This site on BolA, a protein from Gammaproteobacteria, mixes acidic side chains and an exposed lysine with small hydrophobic patches. An antibody has to cover the greasy parts while finding partners for the charges it takes out of water.

Target sequence: MSNRVAMIQQRLEKLSPIKIELVDASADHAGHAQAGGAGHFFLTIVSEHFAGKNPVQRHQLVYQTLGDLMQSEIHALSIKAFTPDEYQTTED

Starting antibody Fv: VH: EVQLVQSGAEVKKPGESLKISCKGSGYTSTKLYIGWVRQMPGKGLEWMGIIYISQSLTRYSPSFQGQVTISADKSITTAYLQWSSLKASDTAMYYCARVFGDGDTIYVDLWGQGTLVTVSS VL: DIVMTQTPLSSPVTLGQPASISCRSSQSVDDFLDIDKLSWLQQRPGQPPRLLIYEASNRYSGVPDRFSGSGAGTDFTLKISRVEAEDVGVYYCMQNDLYPRTFGGGTKVEIK

The predicted pose of the binder on its target:
Amino acid sequence: MSNRVAMIQQRLEKLSPIKIELVDASADHAGHAQAGGAGHFFLTIVSEHFAGKNPVQRHQLVYQTLGDLMQSEIHALSIKAFTPDEYQTTED
Amino acid sequence: EVQLVQSGAEVKKPGESLKISCKGSGYTSTKLYIGWVRQMPGKGLEWMGIIYISQSLTRYSPSFQGQVTISADKSITTAYLQWSSLKASDTAMYYCARVFGDGDTIYVDLWGQGTLVTVSS
Amino acid sequence: DIVMTQTPLSSPVTLGQPASISCRSSQSVDDFLDIDKLSWLQQRPGQPPRLLIYEASNRYSGVPDRFSGSGAGTDFTLKISRVEAEDVGVYYCMQNDLYPRTFGGGTKVEIK
Repeated sequence: MSNRVAMIQQRLEKLSPIKIELVDASADHAGHAQAGGAGHFFLTIVSEHFAGKNPVQRHQLVYQTLGDLMQSEIHALSIKAFTPDEYQTTED
Repeated sequence: EVQLVQSGAEVKKPGESLKISCKGSGYTSTKLYIGWVRQMPGKGLEWMGIIYISQSLTRYSPSFQGQVTISADKSITTAYLQWSSLKASDTAMYYCARVFGDGDTIYVDLWGQGTLVTVSS
Repeated sequence: DIVMTQTPLSSPVTLGQPASISCRSSQSVDDFLDIDKLSWLQQRPGQPPRLLIYEASNRYSGVPDRFSGSGAGTDFTLKISRVEAEDVGVYYCMQNDLYPRTFGGGTKVEIK
């Protein structure tokens, strides 16, 4: 497992998610320019802290929570942010 | 008002299956999170996992992932903890507990009375 | 996992005297709003745990004011100003901030 994935997930735990899935897609999206650099990630996160927030606000909350990792470890981050009530069980 | 009532004590043999329950009463809310906690004889408390009953969304502590199944029946406001094949080391008291959330405030506030599970060969 | 370390392991106390219990976490347990997600639980003999304190210092409804919590970050304290017979039991700190939720090892309070 990537050390980057562990670092990012640990930081996102501050949002108390009931579900968190982080996929390192750096190899799938990397051209030759990704050697040793920041990665590409897909995030699905389910948290009550997203309640009452629109999509822009939810993304901002994720970015704020990640803080310096957005500069050092993450080149691109695709975010699906749900409240528990919004999350559908069809993702299996 | 709000109470968590657990199923009665169980005496089982290794290899048998078991499903214990935790029923919430006095609820009018659509939001109920139930955590399961193990206390081995003479030991402290261990968090096993949590379920959001309304959506059957679960999250297991890593040491319990794959060892137990947490499930719910929202029509009767009940969470379950289940083993497919019990081991003697599963002998413990099992508590269910409500994880309360209101805005950004989250804490565990209500506890069931416990279900003693004894597994002996 | 966040390790929660409690001291002392046992606290024999004379009735009416204070007790003080320490909990130290291996890393900070404050959330994204800098709120310490640290709870204190009481487990009387033969009973389930009971919430005393949440968010480091907030007394839960119905908890006597002789119980108080303090601390921040990684260092937390539960105090009982005047121990009564009904306070006998094991006290646990618990963090609700990071996955997975973890408990301290417990502190037994008993009357000597």

Every gain, loss and tie below, like every structure, was computed rather than measured. Numbering is sequential along each chain, and residues without a heavy-chain or light-chain label are BolA's. Each step was made on the best design so far, called the reference.

## Step 1: CDR-H2 and CDR-L1

Heavy-chain L57Y replaced a leucine lying against I18, P84 and Y87, while light-chain D30I removed a salt bridge to K14. The pair was predicted to bind much more weakly. No reliable pose emerged, so crowding and lost charge pairing were only possible explanations.

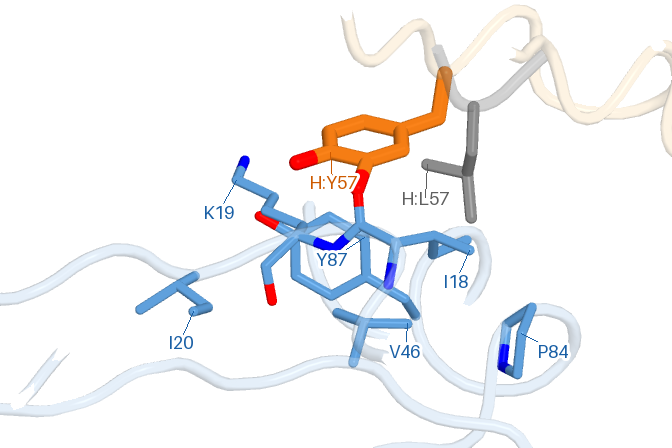
Heavy-chain L57Y near I18, P84 and Y87, with the old side chain gray, the new one orange and target residues blue. Dashes in these pictures mark polar contacts in a single prediction; the text goes by what most predictions agree on, which may be fewer bonds.

## Step 2: CDR-H2 and CDR-L3

Heavy-chain Q55R came with light-chain D97A+L98I. The glutamine had hydrogen-bonded to the D85 backbone, the aspartate paired with K14, and the leucine touched E13 and K14. These changes were predicted to boost binding and became the reference.

The arginine lay against D85 and bonded to the backbones of D85 and Q88. The isoleucine kept E13, while the alanine gave up the salt bridge. Light-chain F32 gained a backbone bond to K14 as light-chain S28 lost one. A long, positive donor plausibly suited this acidic region, though its contribution was not isolated here.

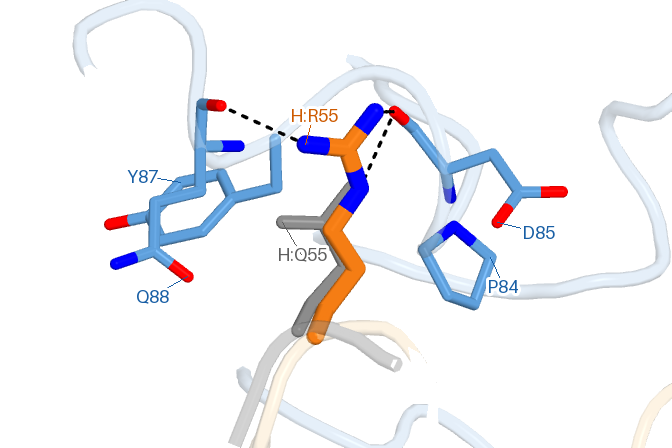
Heavy-chain Q55R beside D85 and Q88.

## Step 3: CDR-L1 and CDR-H2

In heavy-chain T58R with light-chain D31A+F32D, the first two residues had only grazed BolA, but the phenylalanine contacted K14, L15, H49 and L61. The combination was predicted to be deleterious. The new aspartate scarcely reached K14, and light-chain D30 lost its bonds to that lysine. A carboxylate was probably poor cover for a hydrophobic patch.

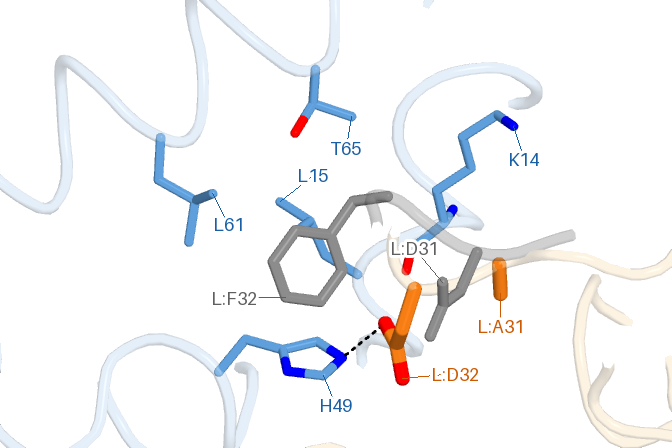
Light-chain D31A+F32D near K14, L15, H49 and L61.

## Step 4: CDR-H2 and CDR-H3

Heavy-chain R55Q+D104N reverted the arginine at D85 and neutralized an aspartate hydrogen-bonded to H49. This was predicted to diminish binding. The glutamine held the D85 backbone but not Q88, and the asparagine hardly met H49. New contacts, including one to T89, apparently did not compensate.

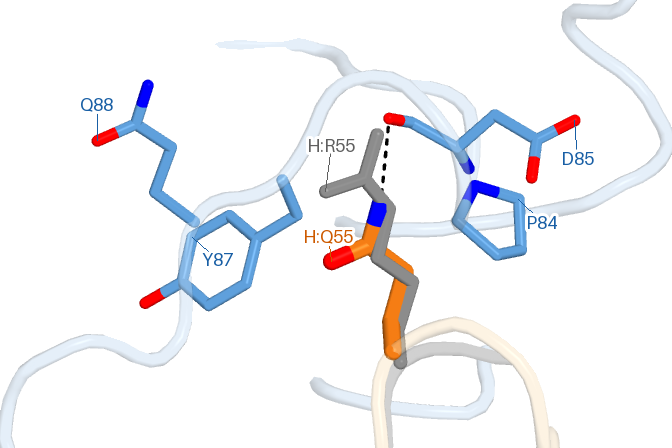
Heavy-chain R55Q beside D85 and Q88.

## Step 5: A threonine and a glycine

Heavy-chain T58K+G101Y changed a threonine that brushed I18 and a glycine with no lasting contact. Predicted to bind more tightly, this design became the reference. The lysine stayed marginal, whereas the tyrosine settled against E48. That added surface was a plausible cause, although extra positive charge near an acidic site could also have helped.

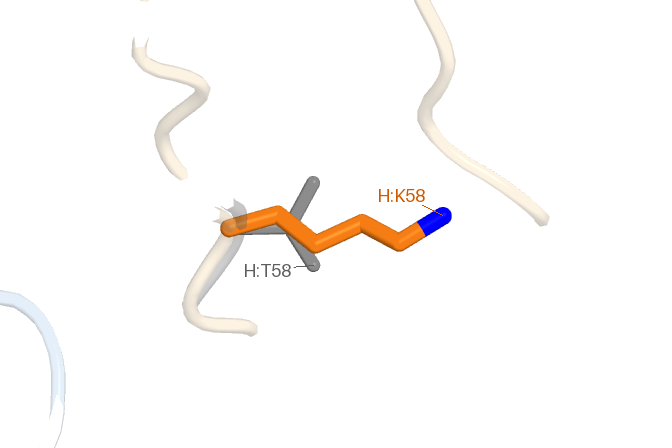
Heavy-chain T58K, with no target residue near enough to draw.

## Step 6: CDR-H1 and CDR-H2

Heavy-chain Y33H+R55K+R59Y replaced the tyrosine on I18 and E48, the arginine on D85, and a second arginine linking E13, the P17 backbone and I18. The set was predicted to be strongly deleterious. The pose shifted: histidine moved to D85, lysine lay along E86 to Q88, and the new tyrosine kept only I18. Heavy-chain K31 also lost its salt bridges, suggesting that these polar contacts had jointly positioned the antibody.

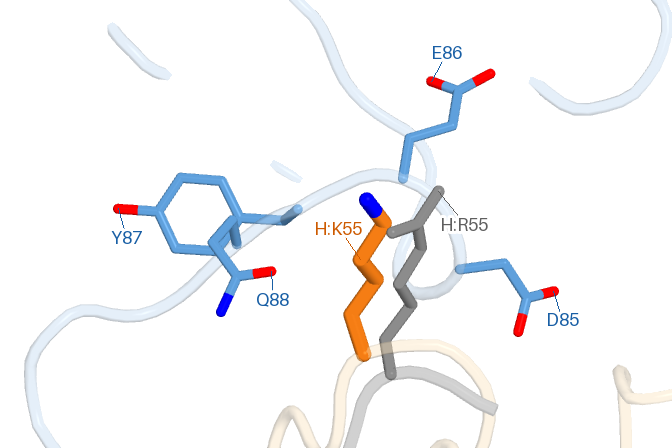
Heavy-chain R55K near D85 to Q88, with the old binder overlaid on the new pose.

## Step 7: A lysine and two rings

Heavy-chain K31R+Y52H joined light-chain F32N. The lysine had bridged E48 and D85, the tyrosine contacted P84 and bonded to D85, and the phenylalanine covered the L15 patch. Binding was predicted to be far weaker. Arginine barely engaged either acid, histidine kept only P84, and asparagine only L15. Conserving charge evidently did not guarantee the geometry of a salt bridge.

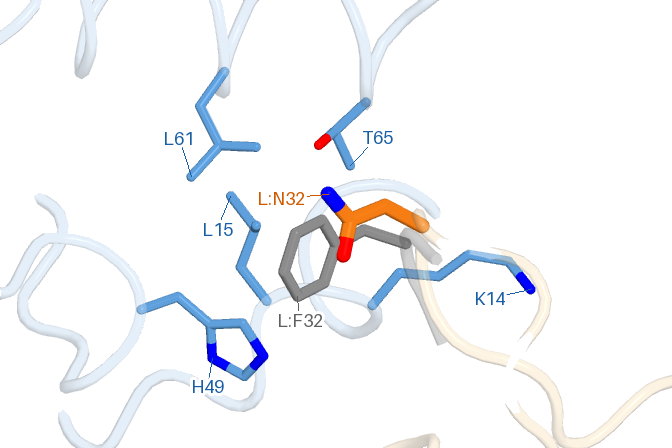
Light-chain F32N facing K14, L15, H49 and L61.

## Step 8: Two rings and an aspartate

Heavy-chain Y52M and light-chain D30E+F32N altered the same two rings, plus the aspartate paired with K14. Together they were predicted to diminish binding. Methionine retained P84 without D85, glutamate kept the backbone bond but no salt bridge, and asparagine missed H49 and L61. Each seemed to do only part of its predecessor's job.

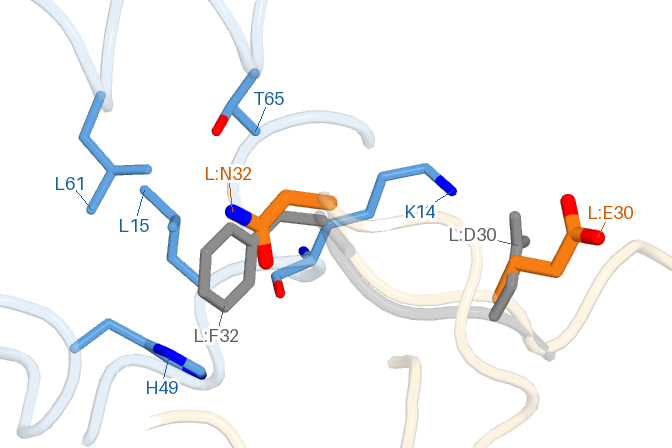
Light-chain D30E+F32N near K14, L15 and L61.

## Step 9: Across the heavy-chain loops

Heavy-chain Y33R+R59K+G103D changed the partners of E48 and E13, and a glycine skimming H49. This variant was predicted to bind much more weakly. The new arginine paired with E48 and D85, but heavy-chain K31 lost E48 and heavy-chain Y52 lost its D85 bond. The new lysine touched only I18. The added salt bridges probably just displaced existing partners, while lysine could not reproduce arginine's bonds to E13 and P17.

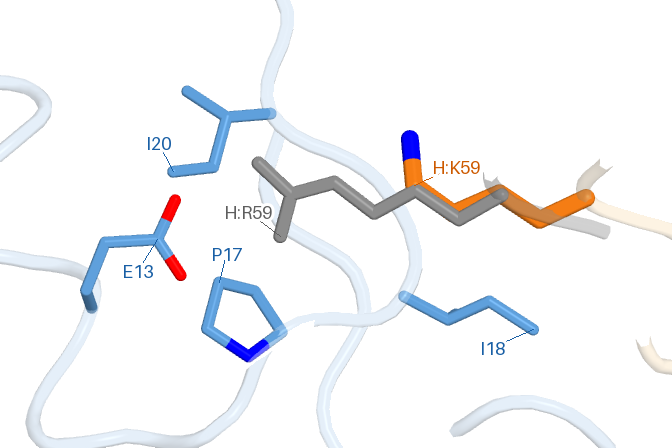
Heavy-chain R59K near E13, P17 and I18.

## Step 10: Within CDR-H2

Heavy-chain Y52M+R55H+L57F reworked the loop facing I18, P84, D85 and Y87. It was predicted to diminish binding sharply. Phenylalanine kept the leucine's contacts and added T89, but neither methionine nor histidine hydrogen-bonded to D85. Extra packing seemingly could not replace those bonds.

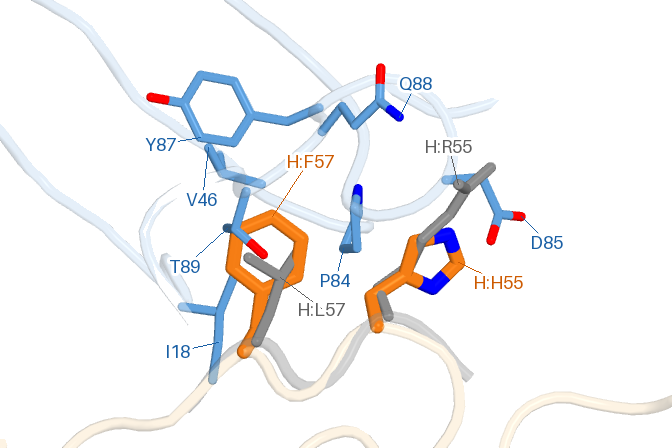
Heavy-chain R55H+L57F near I18, D85, Y87 and T89.

## Step 11: CDR-H3 and CDR-L2

Heavy-chain I106P replaced a residue just reaching S16 and H49, and light-chain Y60F one without steady contact. The pair was predicted to be deleterious. Neither new residue engaged BolA, so contacts explained little; proline may have distorted the loop.

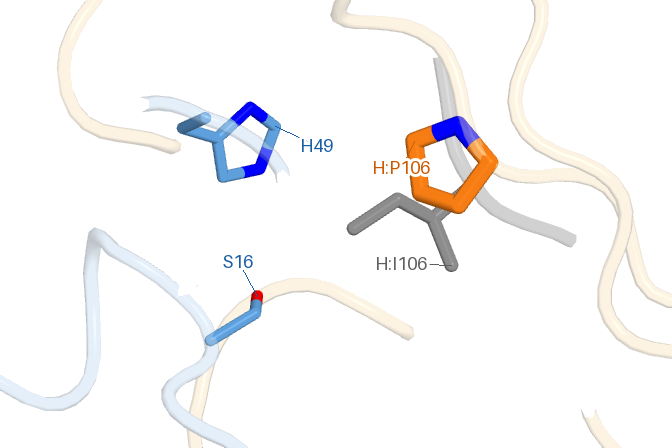
Heavy-chain I106P near S16 and H49.

## Step 12: Two lysines and a threonine

Heavy-chain Y52K+L57T replaced two side chains resting on P84, and light-chain D31K an aspartate at the fringe of K14. Far weaker binding was predicted, and the complex could not be placed reliably. Lost hydrophobic cover or repulsion from K14 might have contributed.

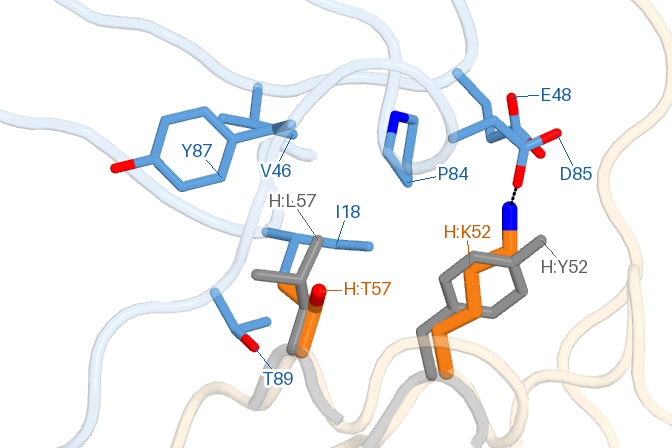
Heavy-chain Y52K+L57T near I18, P84, D85 and Y87.

## Step 13: CDR-H3 and CDR-L3

Heavy-chain D104H changed the aspartate bonded to H49, and light-chain Y99K a tyrosine by then only grazing E13. The design was predicted to bind more weakly. Lysine met E13 without forming a salt bridge, and histidine nearly lost H49. As in step 4, this pointed to a useful role for the carboxylate.

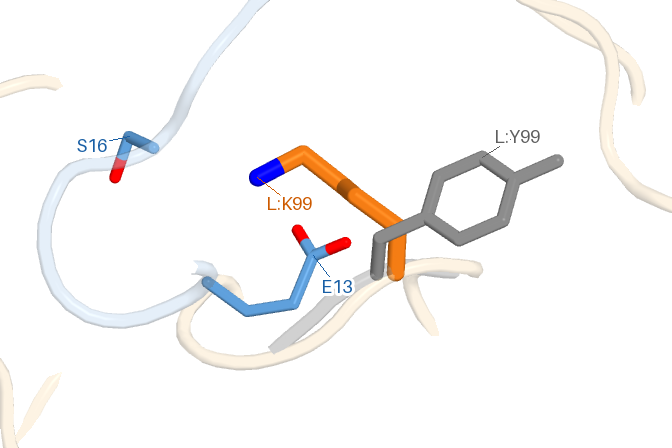
Light-chain Y99K near E13 and S16.

## Step 14: The base of CDR-H3

Heavy-chain V99T+F100E changed two residues with no persistent target contact. The effect was predicted to be neutral, and the reference stayed. Neither replacement engaged BolA, and gains and losses elsewhere apparently balanced.

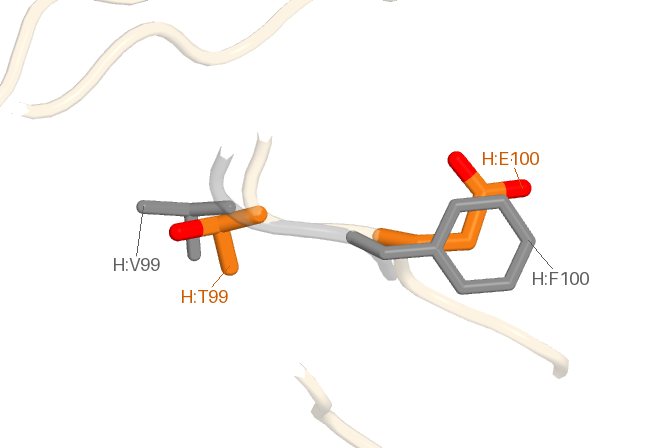
Heavy-chain V99T+F100E, with no target residue close enough to show.

## Step 15: An acid and a base

Heavy-chain L57D+Y101K replaced the leucine on I18, P84 and Y87 and the tyrosine on E48. This was predicted to be highly deleterious. Aspartate kept only I18, and lysine touched E48 without a salt bridge. Putting charge against a hydrophobic patch was the likelier problem.

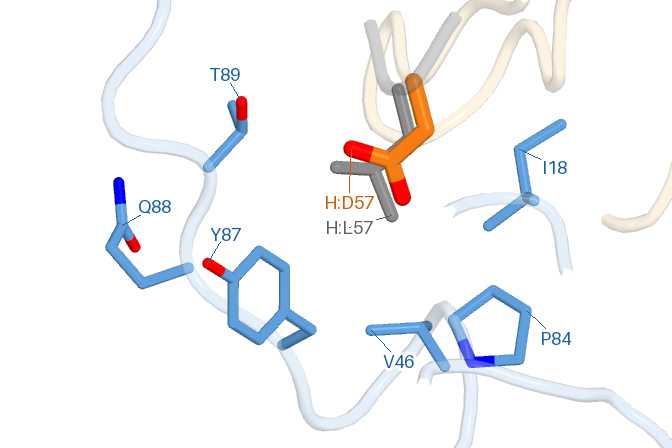
Heavy-chain L57D facing I18, P84 and Y87.

## Step 16: CDR-H2 and CDR-L3 again

Heavy-chain R55K+L57I changed the arginine on D85 and the leucine on the I18 patch, while light-chain Y99F altered the ring near E13. The variant was predicted to bind about as tightly, and was not carried forward. Isoleucine preserved the leucine's contacts, lysine stayed on D85 while bonding to the Y87 backbone, and phenylalanine remained peripheral. Similar chemistry appeared sufficient here.

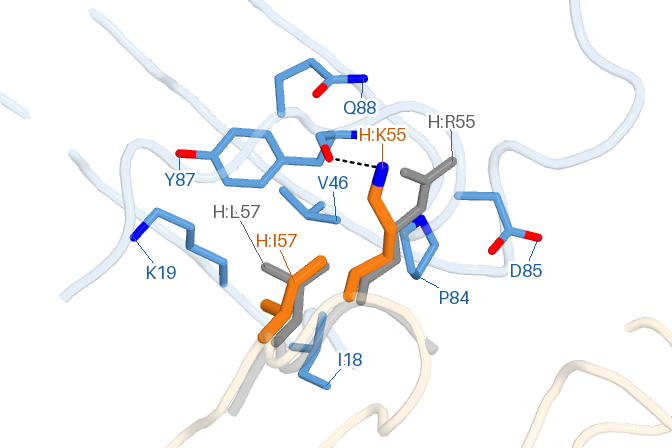
Heavy-chain R55K+L57I near I18, P84, D85 and Y87.

## Step 17: Three aromatic positions

Heavy-chain Y33I+Y52F changed the tyrosines bonded to E48 and D85, and light-chain F32S the ring over L15, H49 and L61. The trio was predicted to diminish binding greatly. Both tyrosine hydrogen bonds vanished, and heavy-chain D104 lost H49. Serine bonded to K14 and Q64 but left H49 and L61. The new polar contacts probably could not offset these losses.

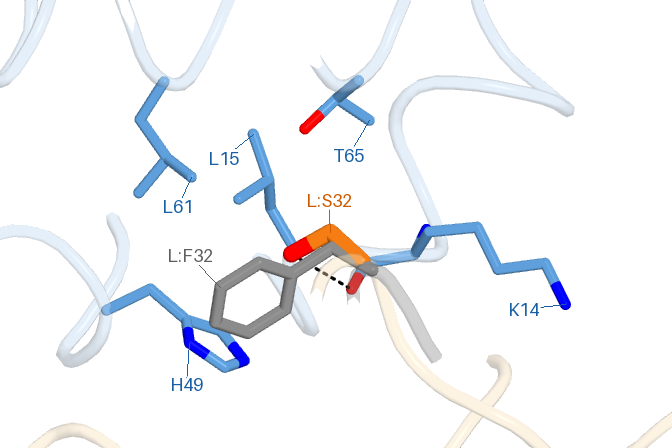
Light-chain F32S near K14, L15, L61 and T65.

## The final design and what the site favored

The best design came from step 5, carrying heavy-chain Q55R+T58K+G101Y and light-chain D97A+L98I. It was predicted to bind far more tightly than the start, with a confidently modelled interface.

Final sequence: VH: EVQLVQSGAEVKKPGESLKISCKGSGYTSTKLYIGWVRQMPGKGLEWMGIIYISRSLKRYSPSFQGQVTISADKSITTAYLQWSSLKASDTAMYYCARVFYDGDTIYVDLWGQGTLVTVSS VL: DIVMTQTPLSSPVTLGQPASISCRSSQSVDDFLDIDKLSWLQQRPGQPPRLLIYEASNRYSGVPDRFSGSGAGTDFTLKISRVEAEDVGVYYCMQNAIYPRTFGGGTKVEIK

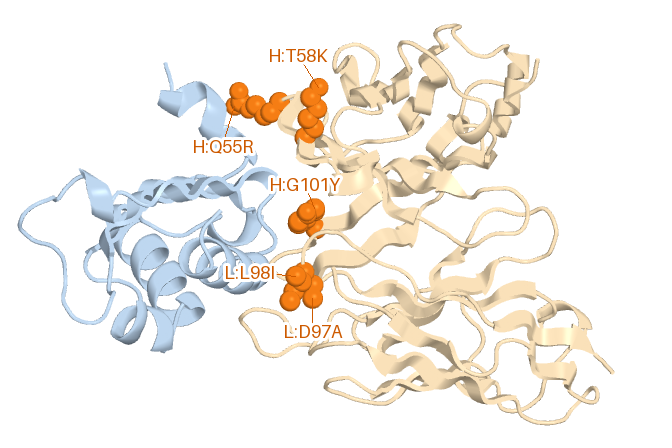
The final complex, with BolA pale blue, the antibody pale orange and side chains changed from the start as orange spheres.

Because changes always came in groups, preferences at single positions remained inferences. The predictions favored positive charges and hydrogen-bond donors around the acids: heavy-chain K31, Y33 and Y52 at E48 and D85, heavy-chain R59 at E13, and arginine or lysine at heavy-chain 55. Heavy-chain Y101 added packing on E48, while aspartate suited light-chain 30 opposite K14 and heavy-chain 104 opposite H49.

For the hydrophobic patches, they favored leucine or isoleucine at heavy-chain 57, against I18, P84 and Y87, and phenylalanine at light-chain 32, against L15, H49 and L61. They disfavored small polar or charged residues on those patches, new charges competing for acids already paired, and trading the D85 hydrogen bonds for bulk.